Student: The target is the ubiquinol-cytochrome C chaperone from an unclassified Anderseniella.

Target sequence: MILKSILSRTQKLNPVRTVYEAIVAQARRPELYSELGVPDTLDGRFDMIILHNDAVMCHMQAGEEADKLFAQALIDELFRDMDRSLREMGVGDMGVGKRVKKMATVYYGRANAYGNARAAGDGSLVAALVRNVFEGDENRTHAAELLAKYAGVMHDAVGLMDRADIRAGKLNLDGLEPVTRIN

Starting minibinder sequence: MKSLIEILREELTPRQFVRALFAINQNGLDPEEARKAVEASRGKDSALEAFKKFLRSKGIDPDKYNFDLD

Tutor: All structures and binding effects here are computed predictions, not measurements.

Student: The first design carries p.Ile5Val in helix 1 and p.Val18Ile in helix 2. The binder's Ile5 only grazes target Thr105, while its Val18 rests on target Phe79. Would this design be preferred over the starting one?

Tutor: No, neither is predicted to bind better. Both new residues keep the same partners, as seems reasonable for such similar side chains, though binder Lys64 loses a backbone hydrogen bond to target Gln72. The starting sequence remains the working design.

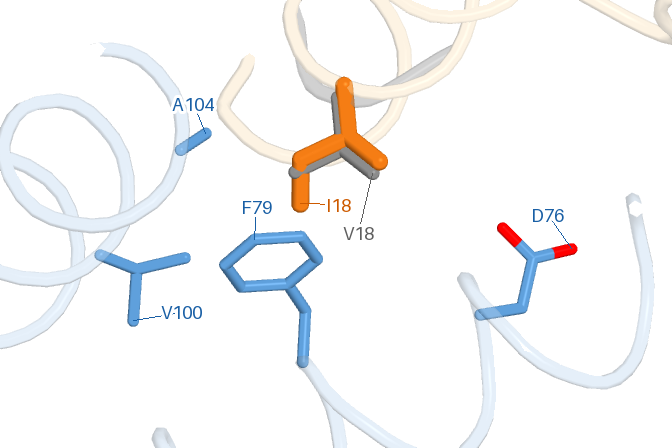
The p.Val18Ile site, with the old side chain gray, the new one orange, and target residues including Phe79 and Val100 blue. Here and below, any dashes link polar atoms that lie close in one sampled model; some don't hold up in repeat predictions, and the text doesn't count them.

Student: In binder helix 2, Arg19 forms a salt bridge with target Asp76, and Phe22 nestles among target Met57, Gln61, Ala71, Gln72 and Ile75. Are p.Arg19Glu and p.Phe22Glu likely to hurt the interaction?

Tutor: Yes, they are predicted to hurt it badly, and no reliable bound arrangement emerges. Glu19 would face a like charge and Glu22 would bury a charge in a partly hydrophobic pocket, so either could be responsible.

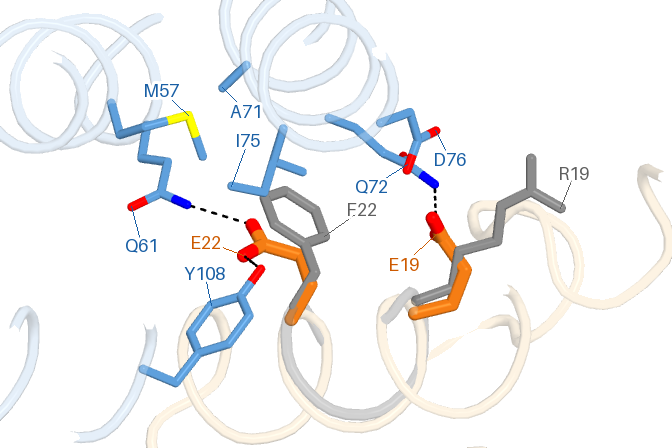
The p.Arg19Glu and p.Phe22Glu sites, with target Met57, Gln72, Ile75 and Asp76.

Student: Do p.Phe17Leu and p.Arg19Pro weaken binding? The binder's Phe17, also in helix 2, lies against target Lys101 and Ala104, and its Arg19 pairs with target Asp76.

Tutor: Yes, predicted binding is far weaker, and the binder cannot be placed with confidence. Proline removes the charge and may distort the helix, while leucine offers less packing surface than a ring.

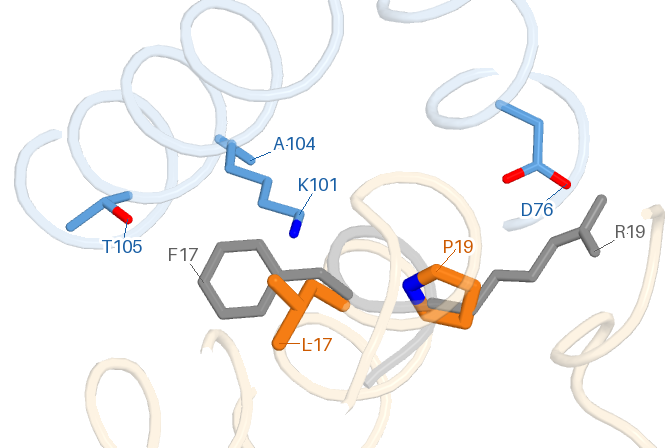
The p.Phe17Leu and p.Arg19Pro variant overlaid on the working design's pose, with target Asp76, Lys101 and Ala104.

Student: Binder Leu21, in helix 2, contacts target Ala104 and Tyr108, and its neighbor Phe22 fills the pocket by target Met57 and Ile75. Tighter or looser binding after p.Leu21Thr and p.Phe22Glu?

Tutor: Much looser, by prediction, with no trustworthy complex to inspect. Making two adjacent hydrophobic residues polar probably strips the helix of much of its binding face.

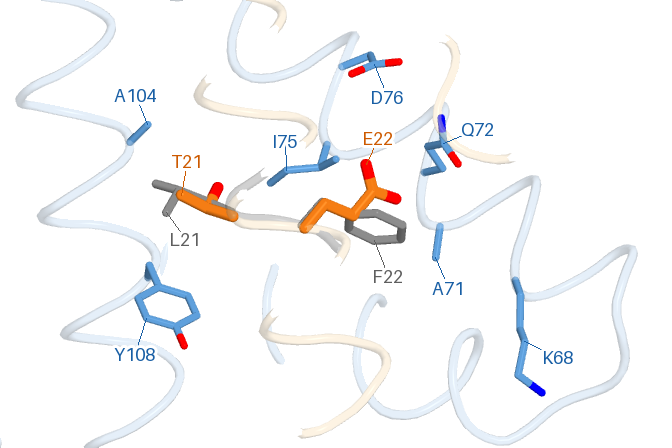
The p.Leu21Thr and p.Phe22Glu variant overlaid on the working design's pose, with target Ile75, Ala104 and Tyr108.

Student: Would p.Leu21Val with p.Asn25Met be preferred over the working design? Binder Leu21 spans target Ala104 and Tyr108; Asn25, a turn further along that helix, touches target Tyr108 and hydrogen-bonds to target Asn112.

Tutor: No, the working design is predicted to bind far better. Val21 reaches only target Tyr108, and Met25 meets target Tyr107 and Tyr108 without the hydrogen bond. Binder Ile5 gains contact with target Tyr108, while binder Phe22 loses target Gln61. The added packing apparently cannot make up for the losses.

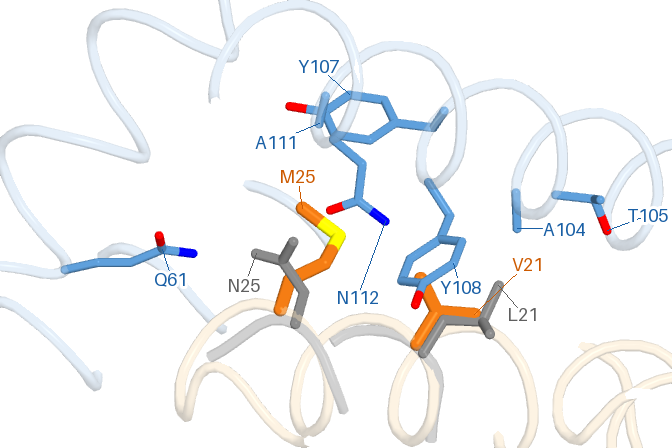
The p.Leu21Val and p.Asn25Met sites, with target Ala104, Tyr107, Tyr108 and Asn112.

Student: Is p.Val18Ile with p.Asn25Arg likely to hurt the interaction? Binder Val18 sits on target Phe79, and binder Asn25 engages target Tyr108 and Asn112.

Tutor: No, it is expected to help. Ile18 stays on target Phe79. Arg25 keeps both of asparagine's partners, adds a salt bridge to target Asp54, and lies against target Ala111, hydrogen-bonding to its backbone. Elsewhere, binder Ile5 gains target Tyr108, and binder Tyr65 loses a backbone hydrogen bond to target Gln72. Arginine's reach and charge offer a plausible explanation, though it is not tested alone. Both substitutions enter the working design.

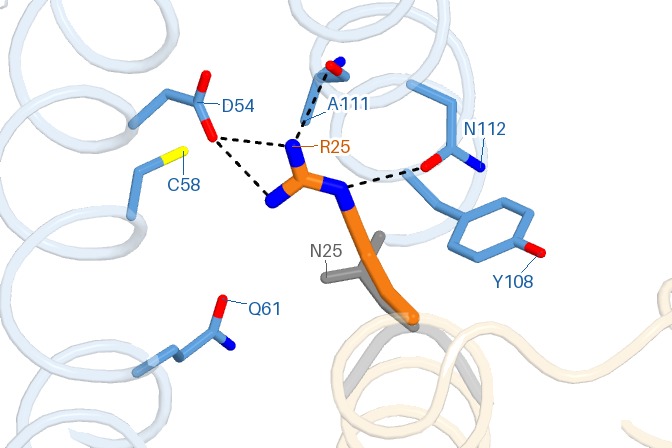
The p.Asn25Arg site, with target Asp54, Tyr108, Ala111 and Asn112.

Student: Do p.Leu12Phe and p.Phe17Trp weaken binding? Binder Leu12, in the loop before helix 2, makes a backbone hydrogen bond to target Lys101, and binder Phe17 leans on target Lys101 and Ala104.

Tutor: Yes, severely in the prediction, which yields no dependable placement. Both replacements are bulkier and may crowd this corner of the interface.

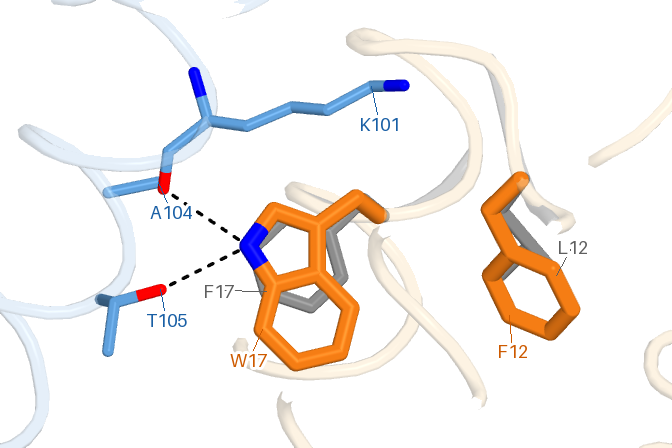
The p.Leu12Phe and p.Phe17Trp sites, with target Lys101, Ala104 and Thr105.

Student: Tighter or looser after p.Phe22Tyr and p.Arg25Ser? Binder Phe22 occupies the pocket containing target Ile75, and binder Arg25 reaches target Asp54, Tyr108, Ala111 and Asn112.

Tutor: Far looser, as modelled. Tyr22 hydrogen-bonds to the backbone of target Lys68 but loses target Ile75. Ser25 retains only target Tyr108, which binder Ile5 no longer packs against. Losing the salt bridge and hydrogen bonds at position 25 probably costs something, and the hydroxyl may also displace the ring at 22.

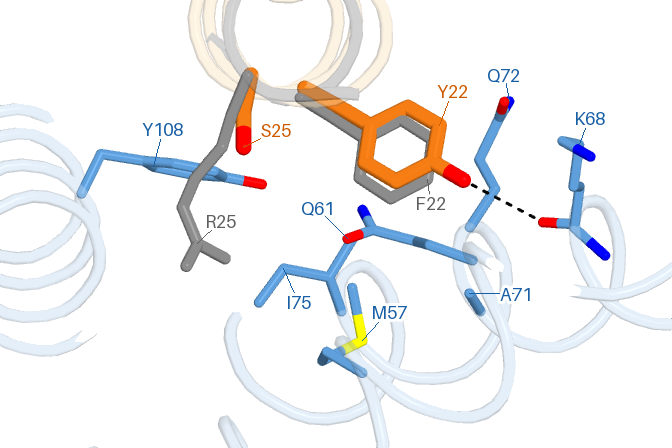
The p.Phe22Tyr and p.Arg25Ser sites, with target Met57, Lys68, Ile75 and Tyr108.

Student: The binder's loop residues Thr13 and Tyr65 only brush target Lys101 and Gln72, respectively. Would p.Thr13Gln with p.Tyr65Thr be preferred for engaging the target?

Tutor: No, predicted binding is about equal, so the working design stays. The replacements make the same glancing contacts, suggesting that these side chains contribute little.

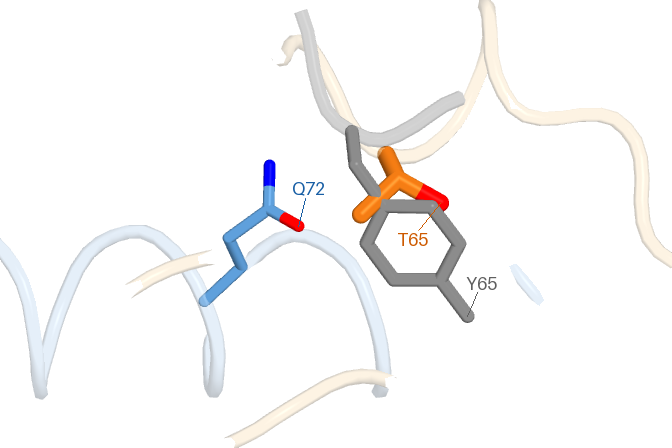
The p.Tyr65Thr site, with target Gln72.

Student: Are p.Phe22Tyr and p.Lys64Glu likely to hurt? Binder Phe22 sits in its pocket by target Met57 and Ile75, and the binder's loop residue Lys64 forms a salt bridge with target Glu65.

Tutor: Yes, the predicted loss is large. Neither new residue holds a consistent contact with the target. Glu64 could repel target Glu65, and the pocket may disfavor a hydroxyl, but the two effects cannot be separated.

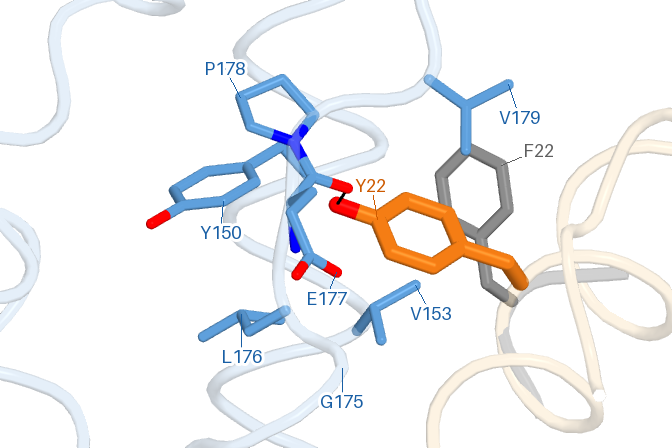
The p.Phe22Tyr site, with the earlier binder overlaid on the variant's pose and target Tyr150, Val153 and Leu176 drawn.

Student: Do p.Leu12Met and p.Phe17Lys weaken binding? Binder Leu12 has its backbone hydrogen bond to target Lys101, and binder Phe17 covers target Lys101 and Ala104.

Tutor: Yes, computed binding drops sharply, leaving no convincing complex. Lys17 would put a positive charge beside the target's lysine in place of an aromatic surface, though Met12 may contribute too.

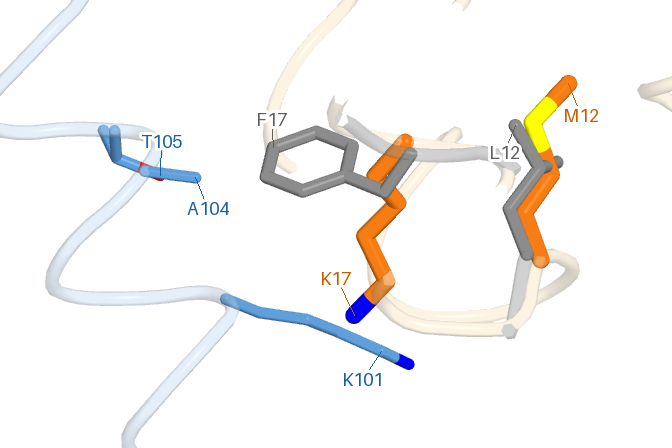
The p.Leu12Met and p.Phe17Lys variant overlaid on the working design's pose, with target Lys101, Ala104 and Thr105.

Student: Tighter or looser after p.Phe17Leu and p.Ile18Thr? These replace the ring against target Lys101 and Ala104 and the hydrophobic side chain on target Phe79.

Tutor: Much looser in the prediction, and the binder sits differently. Leu17 skims target Asp174, Gly175 and Leu176. Thr18 hydrogen-bonds to the backbone of target Gly175 and Glu177 and touches target Glu177 and Thr180. The move may reflect too little hydrophobic grip at the original site.

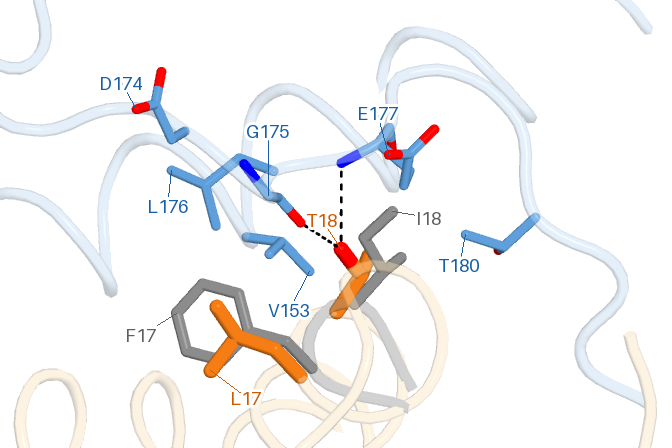
The p.Phe17Leu and p.Ile18Thr sites, with the earlier binder overlaid on the variant's pose and target Asp174, Gly175, Leu176 and Glu177 drawn.

Student: Binder Arg9, in helix 1, lies against target Lys101, makes a backbone hydrogen bond to it, and hydrogen-bonds to target Thr105. Binder Pro31, in helix 3, scarcely reaches target Tyr108. Would p.Arg9Glu with p.Pro31Glu be preferred?

Tutor: Yes, it is predicted to bind better. Glu9 preserves arginine's contacts, while Glu31 both rests against target Tyr108 and hydrogen-bonds to it. That bond may help, as may a negative charge near target Lys101 and Lys102, so neither substitution gets sole credit. Both join the working design.

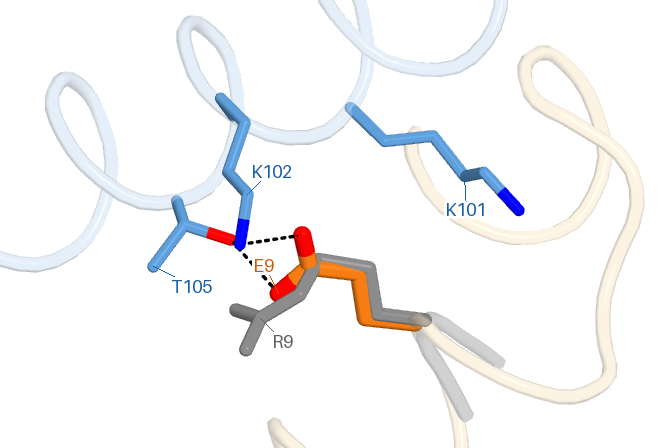
The p.Arg9Glu site, with target Lys101, Lys102 and Thr105.

Student: Are p.Leu12Pro and p.Ile24Leu likely to hurt the interaction? Binder Leu12 has the backbone bond to target Lys101, and binder Ile24, in helix 2, touches target Tyr108.

Tutor: Yes, they are expected to hurt it. Yet both contacts persist, and binder Ile5 gains packing against target Thr105, so the contacts do not explain the decline. Proline might strain the loop.

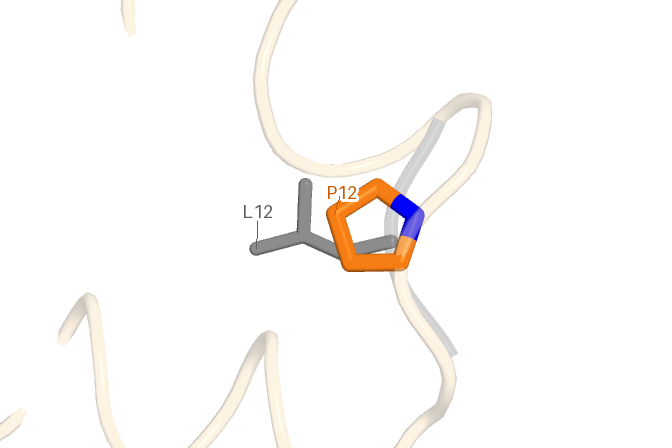
The p.Leu12Pro site, with no target residue near enough to draw.

Student: Do p.Leu21Phe and p.Phe22Leu weaken binding? They swap the binder's leucine on target Ala104 and Tyr108 with its phenylalanine in the pocket by target Met57 and Ile75.

Tutor: Yes, greatly, according to the prediction. Phe21 adds target Thr105, but Leu22 keeps only target Gln72. Binder Ile18 picks up target Ile75, and binder Arg19 touches and hydrogen-bonds to target Gln72. Those gains seem unable to offset a largely vacated pocket.

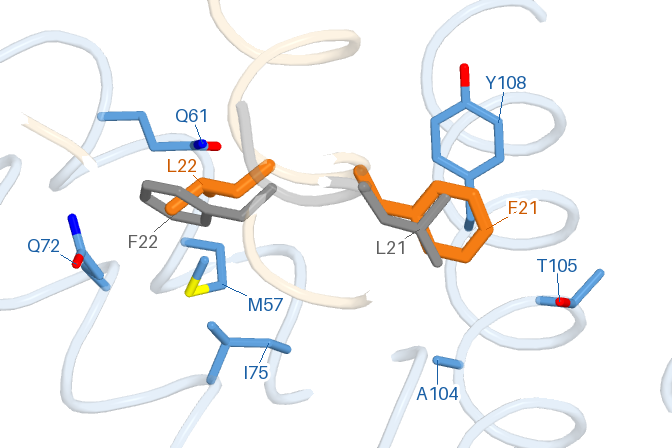
The p.Leu21Phe and p.Phe22Leu sites, with target Met57, Gln72, Ile75, Thr105 and Tyr108.

Student: Tighter or looser after p.Ile18Pro and p.Asn66Leu? Binder Ile18 rests on target Phe79, and the binder's loop residue Asn66 just grazes target Gln72.

Tutor: Neither, really: predicted binding is similar, and the working design is kept. Pro18 contacts target Phe79 and Ala104, Leu66 has no lasting target contact, and binder Gln26 gains target Lys68. Proline often disrupts helices, but its nonpolar ring may supply enough packing here.

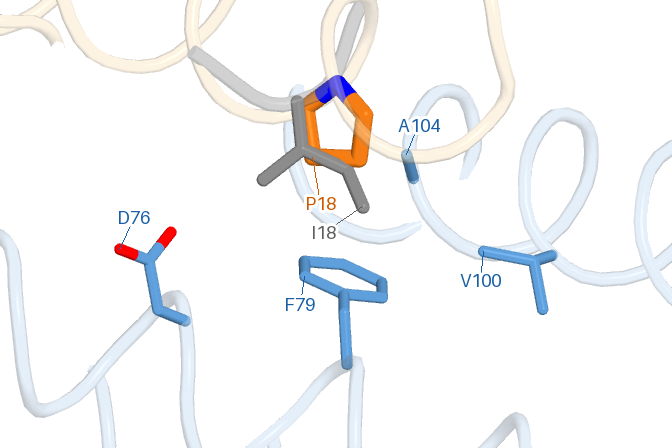
The p.Ile18Pro site, with target Asp76, Phe79, Val100 and Ala104.

Student: Which design is best overall?

Tutor: The one carrying p.Arg9Glu, p.Val18Ile, p.Asn25Arg and p.Pro31Glu. It is predicted to bind far better than the starting design, with a confidently modelled interface.

Its sequence: MKSLIEILEEELTPRQFIRALFAIRQNGLDEEEARKAVEASRGKDSALEAFKKFLRSKGIDPDKYNFDLD

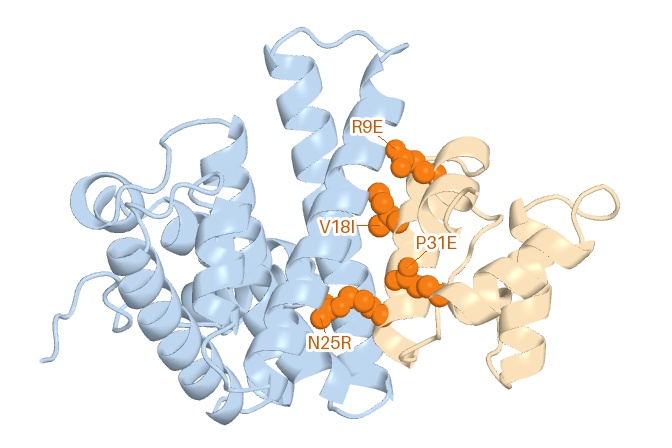
The whole final complex, with the target pale blue, the binder pale orange, and side chains that differ from the start as orange spheres.

Student: What does this target want from a binder?

Tutor: The predictions favor a hydrophobic face on binder helix 2: Phe17 against target Lys101 and Ala104, a nonpolar residue at 18 on target Phe79, Leu21 against target Ala104 and Tyr108, and Phe22 in the pocket by target Met57 and Ile75.

Around that face they favor complementary charges, with binder Arg19, Arg25 and Lys64 pairing with target Asp76, Asp54 and Glu65, respectively. They also favor binder Glu9 near target Lys101 together with binder Glu31 at target Tyr108.

Binder positions 5, 13, 65 and 66 appear tolerant of the changes tried. Because substitutions come in pairs, individual blame is uncertain, but the predictions argue against resizing the side chains at binder positions 17, 21 and 22, making that face polar, reversing the salt-bridge charges, or disturbing binder Leu12.